The starting design was a 126-residue nanobody (VHH) modelled against a DUF333 domain-containing protein, with all three CDRs resting on the target's strands and adjoining loops. Structures and changes in binding alike were predicted by computation, and none was measured. Residues are numbered sequentially along each chain, without an antibody numbering scheme.

Target sequence: MKKLIVPMLVIVAAATSAFSTNASAKRSSALVPGFIPHNAQGTDCELKNSCSNVNNGIVCRVGQVSTGAQLKIMNDNDECVLTGYKP

Starting nanobody: EVQLVESGGGLVQPGGSLRLSCAASGFTLSKFYMSWVRQAPGKGLEWIGRIDPFGETNYNPSLKSLVTISRDNSKNTLYLQMNSLRAEDTATYYCAREDPQSSSKGATNLDDLGYWGQGTTVTVSS

Co-folded model of the target and the binder:
Amino acid sequence: MKKLIVPMLVIVAAATSAFSTNASAKRSSALVPGFIPHNAQGTDCELKNSCSNVNNGIVCRVGQVSTGAQLKIMNDNDECVLTGYKP
Amino acid sequence: EVQLVESGGGLVQPGGSLRLSCAASGFTLSKFYMSWVRQAPGKGLEWIGRIDPFGETNYNPSLKSLVTISRDNSKNTLYLQMNSLRAEDTATYYCAREDPQSSSKGATNLDDLGYWGQGTTVTVSS
Repeated sequence: MKKLIVPMLVIVAAATSAFSTNASAKRSSALVPGFIPHNAQGTDCELKNSCSNVNNGIVCRVGQVSTGAQLKIMNDNDECVLTGYKP
Repeated sequence: EVQLVESGGGLVQPGGSLRLSCAASGFTLSKFYMSWVRQAPGKGLEWIGRIDPFGETNYNPSLKSLVTISRDNSKNTLYLQMNSLRAEDTATYYCAREDPQSSSKGATNLDDLGYWGQGTTVTVSS
């Protein structure tokens, strides 16, 4: 049941989301939520401040200061395990 | 398994109010951008608005005075409050989770919504 309905709705979104690209020009100032992971699996996440998902060589940190804890951003699997970058 | 289940639709009179719910399972709703989208019979998809993990909402300007998005993190549930309903608000209403690698620009591109619920139907009729 859910798979049939999901494919129908996903066909609309998937047909358009297949156009979605990793082109950073489209998202040159993209902001995503930044979290502190409280376990190695990244399943216990504490929201702090926004990060960029565009690698500029500077990791995202609490308060965007060098002494702040490193922040991680979400993957598709409900885990805050991906590297975030300074906006 | 990520699941979104909308509920609370039904028949409502013009001028009435209705609150829709979207129960999320398989993920923590408050970690993602979440949107409401609707589709009137015979029409295309229309983005209503979204709520981000910080609790900030953004709305389609044409609908912003009629709708309020909220969530209850303890129930992992998203809500859409609709007021002053008109016949043109008759539609199937969907909640959707934004792809976490997508931009957090002002208006949500429907292409960025990766998981959708089944929808709940609202009919506004006298």

In CDR1, K31 lay against target F35, C45, M74 and D78, forming a salt bridge with D78 and a hydrogen bond to its backbone. Binder F27, T28 and F32 also met target D78, with F32 extending to M74. Binder Y33, P53 and F54 gathered around target P33, the latter two also covering L47. In CDR3, R97 bonded to the backbone of target D76, P100 rested on target M74, N75 and D76, and Q101 made hydrogen bonds with target N53 and M74. Binder D99 sat near the like charge of target D76.

The first candidate, S103G in CDR3, improved predicted binding and became the best design so far. The serine had only brushed target A30 and L31, and in a shifted pose the glycine brushed L31 and V32. Such light contacts do not explain the gain, although glycine's small size and backbone freedom may have helped the loop settle.

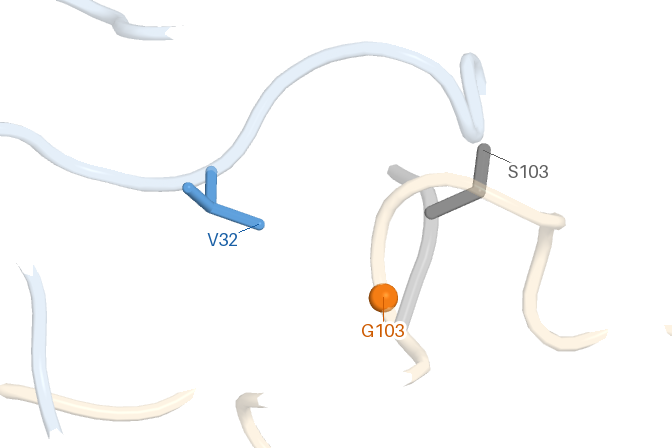
S103G near target V32, with the old residue in gray, the new one in orange and the target in blue. These views use one predicted model apiece and draw its polar contacts as dashes; the discussion ignores those that don't recur across predictions.

With R50W in CDR2, predicted affinity was lower. The arginine had made no persistent contact, whereas the tryptophan lay against target R27, as did binder Y33. However, the binder moved and its Q101 lost the hydrogen bonds to target N53 and M74, which may have outweighed the new packing.

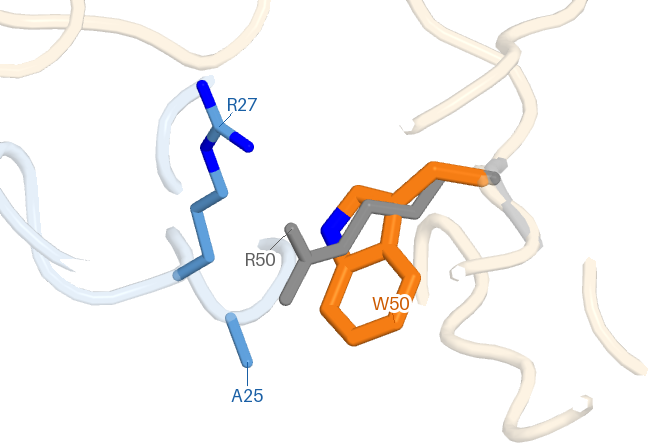
R50W with target A25 and R27, the old binder superimposed on the new pose.

The CDR3 replacement P100L ranked far lower than the best design so far. Proline had fitted against target M74, N75 and D76, and the leucine variant could not be placed reliably. The compact ring probably both suited this surface and restrained the loop in a way that leucine could not.

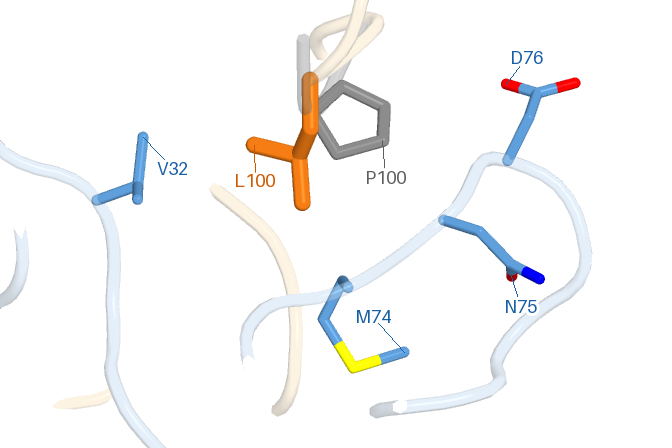
P100L laid onto the earlier pose, with target V32, M74, N75 and D76.

S102A, also in CDR3, outperformed the best design so far in silico and was carried forward with S103G. Neither serine nor alanine engaged the target consistently. The pose changed when the hydroxyl was removed, but the contacts offered no explanation for the improvement.

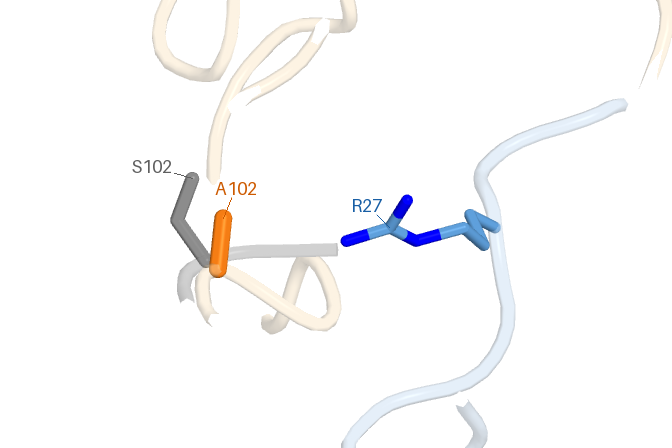
S102A with target R27, the old binder superimposed on the new pose.

Predicted binding was essentially unchanged by D112A in CDR3, and the replacement was not kept. The aspartate had no regular partner on the target, while the alanine grazed target R27. In the altered pose, binder S104 gained contacts with target N53 and V54, and binder A107 formed a backbone hydrogen bond with target R27. Added contacts thus did not guarantee a higher rank.

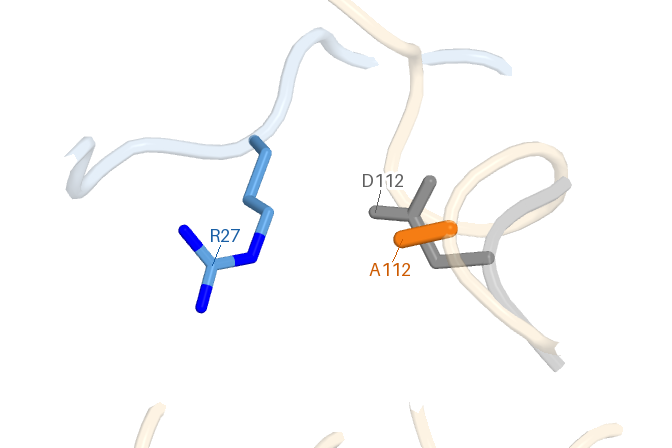
D112A shown beside target R27.

R50S reduced predicted binding. In the best design so far, this CDR2 arginine now donated a hydrogen bond to the backbone of target A25. Serine made no lasting contact and the binder shifted, suggesting that the shorter side chain could not span the gap.

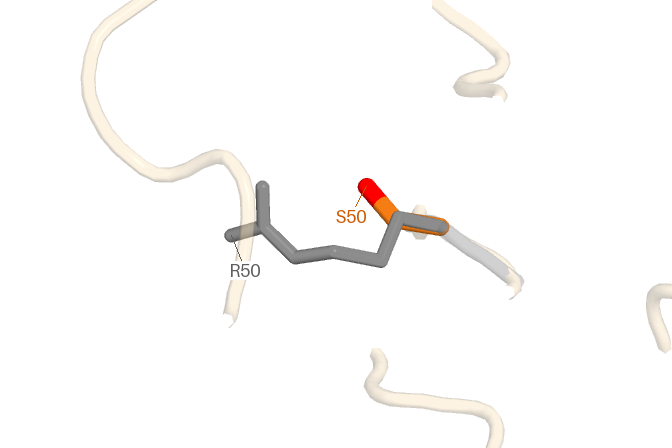
R50S, with no target residue close enough to be drawn.

The candidate carrying F32M in CDR1 underperformed by a wide margin in silico. Phenylalanine had pressed against target M74 and D78, which methionine only skimmed. As the pose moved, binder K105 gained packing with target L31, but binder R97 lost its hydrogen bond to the backbone of target D76. A flexible chain appeared to be a poor substitute for the flat, rigid ring.

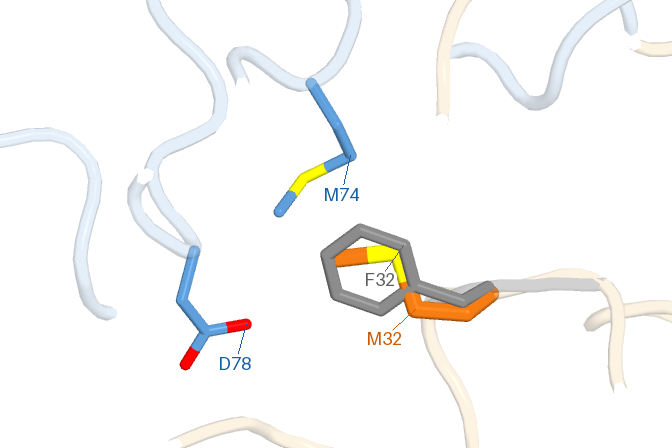
F32M with target M74 and D78, the old binder superimposed on the new pose.

Predicted affinity was much lower after F54V in CDR2. The phenylalanine had stretched across target P33, L47, K48 and N49, all strand residues, and no dependable pose emerged with valine. Although hydrophobic, valine is short and branches near the backbone, so it probably could not cover the same patch.

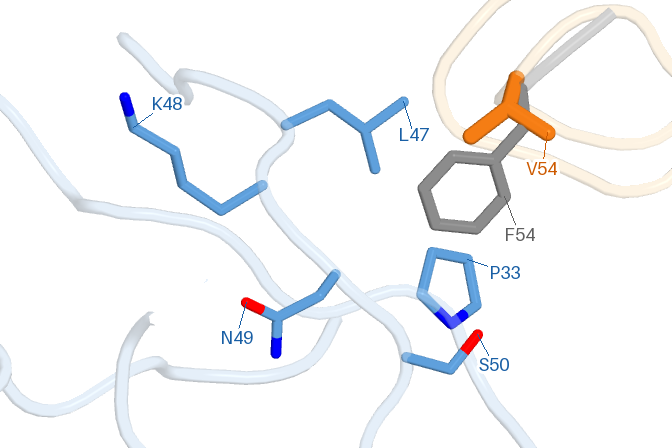
F54V laid onto the earlier pose, with target P33, L47, K48, N49 and S50.

R97Y, at the base of CDR3, sharply reduced predicted binding. In the best design so far, the arginine held target D76 through both a salt bridge and a hydrogen bond to its backbone. The tyrosine variant's placement was uncertain. A neutral ring cannot supply that charge pairing, which plausibly accounted for the loss.

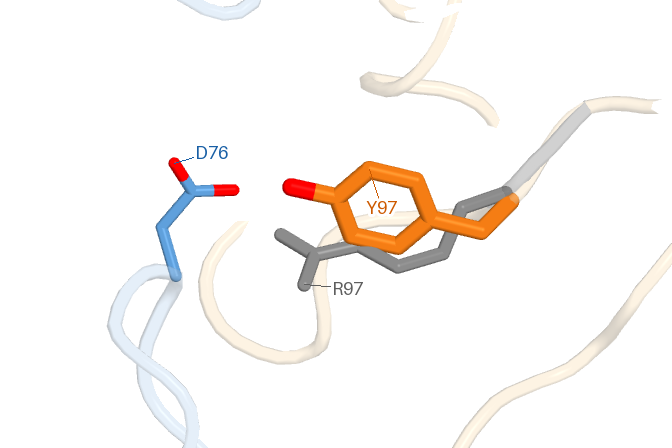
R97Y laid onto the earlier pose, beside target D76.

The charge reversal R50E ranked lower. Arginine's hydrogen bond to the backbone of target A25 gave way to a salt bridge between the glutamate and target R27, and binder Y33 also bonded to R27. Meanwhile the pose shifted, and binder Q101 lost its bond to the backbone of target M74. As with tryptophan at this position, engaging R27 seemed to come at the expense of the existing interface.

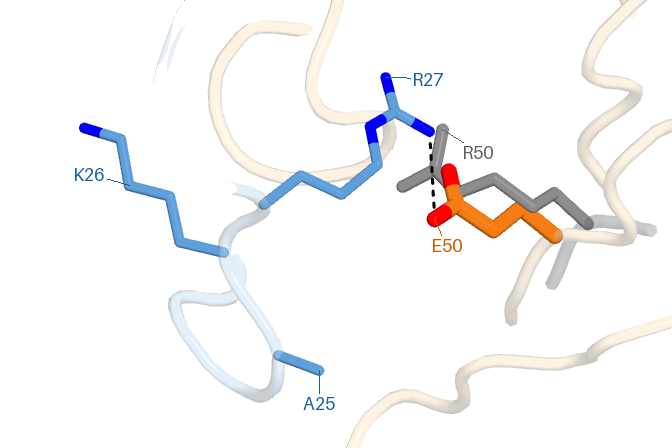
R50E shown with target A25, K26 and R27.

F54R greatly underperformed the best design so far in silico. The ring's packing across target P33, L47, K48 and N49 was exchanged for a complex that could not be modelled with confidence. Arginine has the length that valine lacked, so reach alone appeared insufficient. Its charge may also have been unwelcome beside target L47 and K48.

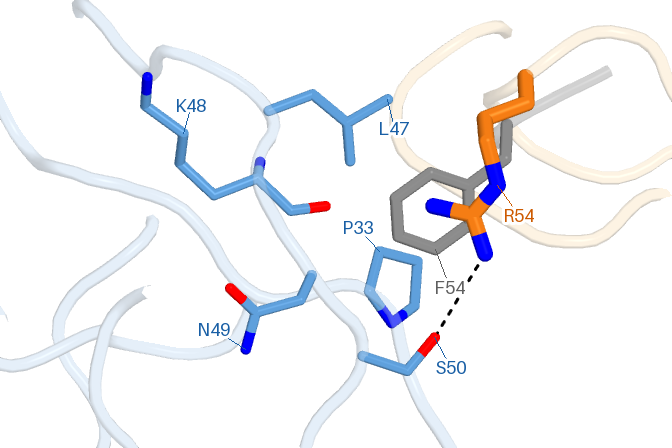
F54R shown with target P33, L47, K48, N49 and S50.

With T108G in CDR3, predicted affinity was higher, and the replacement joined S102A and S103G in the best design so far. Position 108 had no stable contact before or after. In the adjusted pose, however, binder S104 settled against target L31, and binder D99 no longer lay close to the negative charge of target D76. Glycine may have acted indirectly, letting the loop pack better and easing a repulsion.

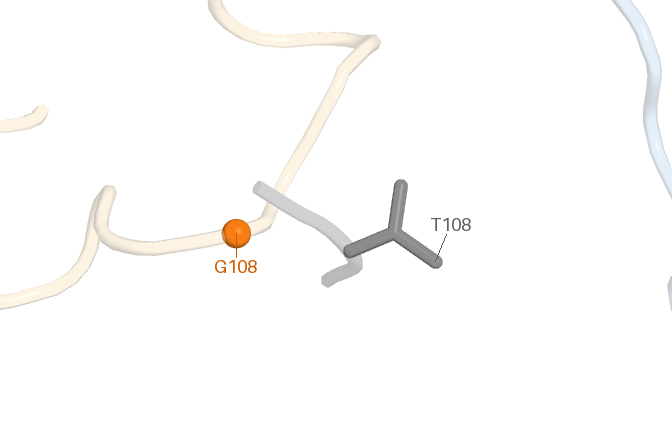
T108G, with no target residue near enough to appear.

Predicted binding was reduced by Y115K at the end of CDR3. The tyrosine had made glancing contact with target D76, and lysine found no steady partner despite its complementary charge. The binder moved, its R97 lost the salt bridge to D76, and its F54 came away from target K48. Binder P100 regained packing on D76, but the acidic binder D99 also returned to that neighbourhood. The tyrosine may therefore have helped position the loop.

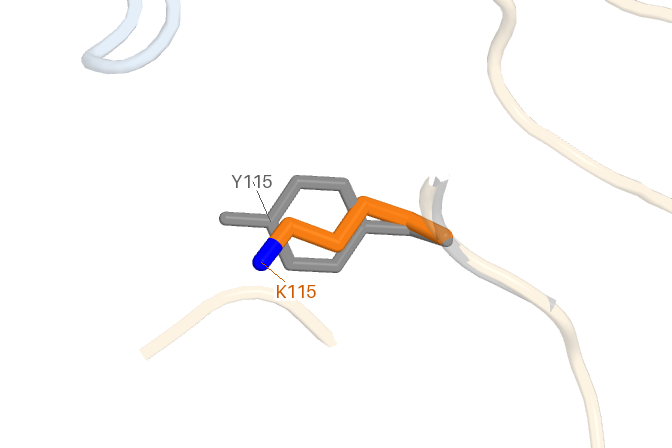
Y115K, with the old binder superimposed on the new pose and no target residue in range.

F32M, tried again with T108G now present, ranked far lower. Firm packing on target M74 and D78 once more dwindled to a light touch. This time binder T28 gained a hydrogen bond to target D78, and binder F54 lost contact with target K48. Because the side effects differed between the two backgrounds, the shared loss of aromatic packing was the likelier cause.

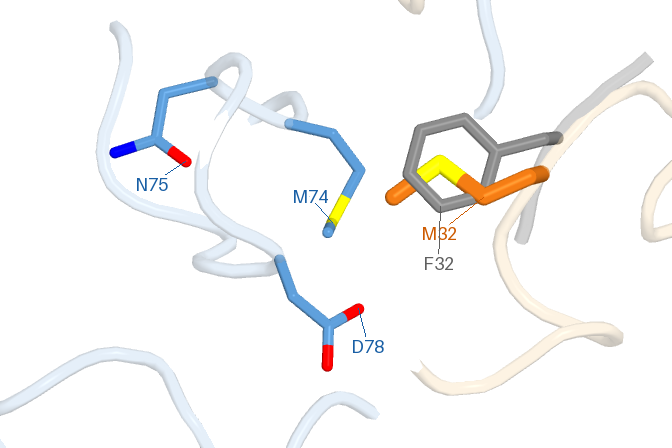
F32M shown with target M74, N75 and D78.

The CDR3 candidate S104F had much lower predicted affinity. Serine had nestled against target L31 and bonded to its backbone through both main chain and hydroxyl. Phenylalanine merely grazed target S29 and A30. In the shifted pose, binder Q101 gained packing on target L82 but lost a hydrogen bond to target N53, and binder D99 again approached target D76. A bulky ring with no hydroxyl apparently could not maintain the close pairing with the strand.

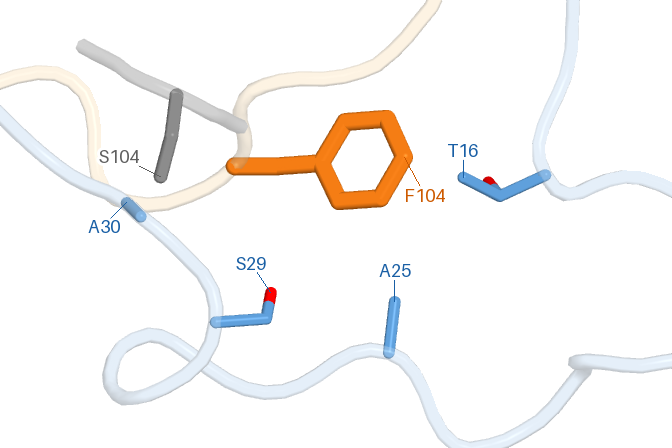
S104F with target T16, A25, S29 and A30, the old binder superimposed on the new pose.

F54T greatly reduced predicted binding. Without the ring that had covered target P33, L47, K48 and N49, the binder had no well-defined placement. Threonine is shaped much like valine but is more polar. Together with the valine and arginine results, this pointed to a need for a broad, nonpolar side chain.

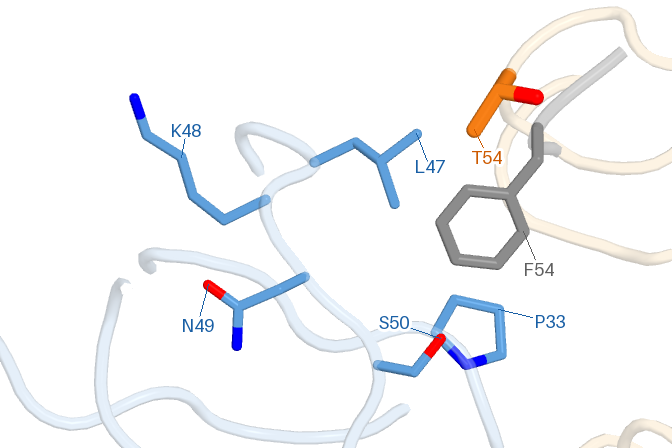
F54T shown with target P33, L47, K48, N49 and S50.

G103F ranked far below the best design so far, so the glycine stayed. It had lain in light contact with target L31 and V32, whereas the phenylalanine variant yielded no trustworthy pose. Glycine thus ranked above both serine and phenylalanine, consistent with a part of CDR3 that needed flexibility or had little room.

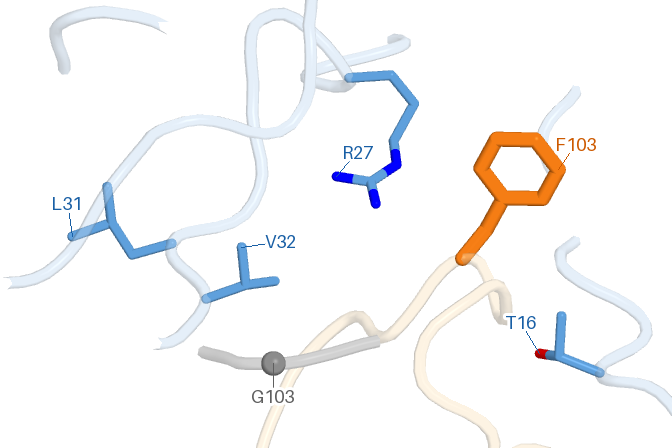
G103F laid onto the earlier pose, with target T16, R27, L31 and V32.

In CDR1, K31M underperformed heavily in silico. Lysine had run along target F35, C45 and M74 while securing target D78 with a salt bridge and a hydrogen bond to its backbone. The methionine variant could not be positioned with any certainty. Methionine offers a similarly long nonpolar chain but no charged amine, so the polar bonds to D78 were probably important.

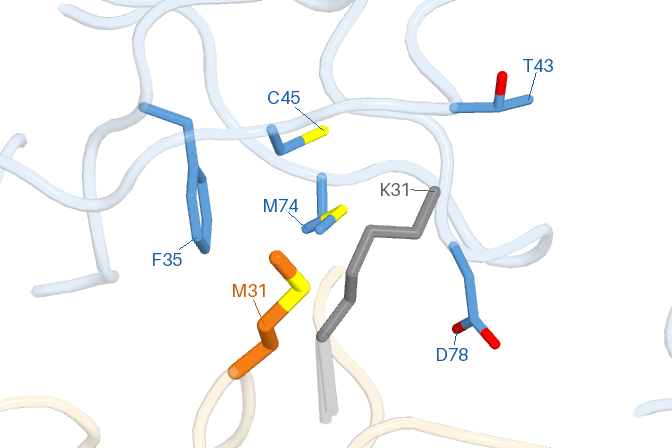
K31M shown with target F35, T43, C45, M74 and D78.

The best design overall combined S102A, S103G and T108G. It ranked far higher than the starting design, and its interface was predicted with moderate confidence.

Final nanobody: EVQLVESGGGLVQPGGSLRLSCAASGFTLSKFYMSWVRQAPGKGLEWIGRIDPFGETNYNPSLKSLVTISRDNSKNTLYLQMNSLRAEDTATYYCAREDPQAGSKGAGNLDDLGYWGQGTTVTVSS

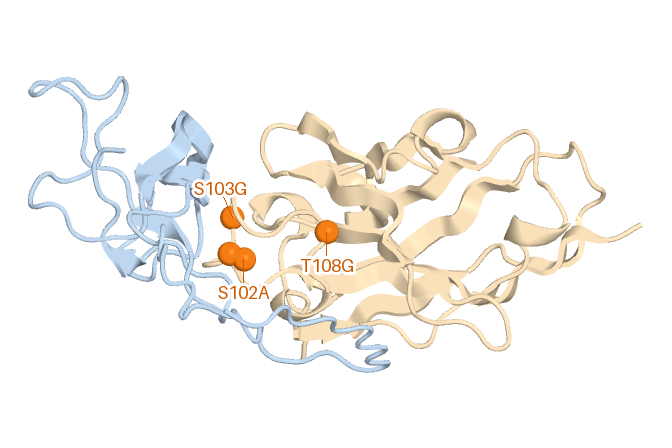
The final complex, with the target in pale blue, the binder in pale orange and the side chains that differ from the start as orange spheres.

The predictions favored a binder that meets the target's acidic loop with positive charges, K31 for target D78 and R97 for target D76. They also favored aromatic rings at binder F32, over target M74 and D78, and at binder F54, over target P33 and L47 to N49. In CDR3, the preferred arrangement placed a proline at 100 against target M74 and a small hydrogen-bonding serine at 104 along target L31. Binder Q101 linked target N53 and M74, although it was never varied itself. Arginine at binder position 50 and tyrosine at 115 ranked above the alternatives tried, despite making little contact.

The predicted gains all came from smaller CDR3 residues at positions 102, 103 and 108, which made little or no direct contact and may instead have shaped the loop. The predictions argued against bulk at binder positions 103 and 104, against giving up the rings at 32, 54 and 100 or the charges at 31 and 97, and against acquiring contacts with target R27 at the cost of established hydrogen bonds.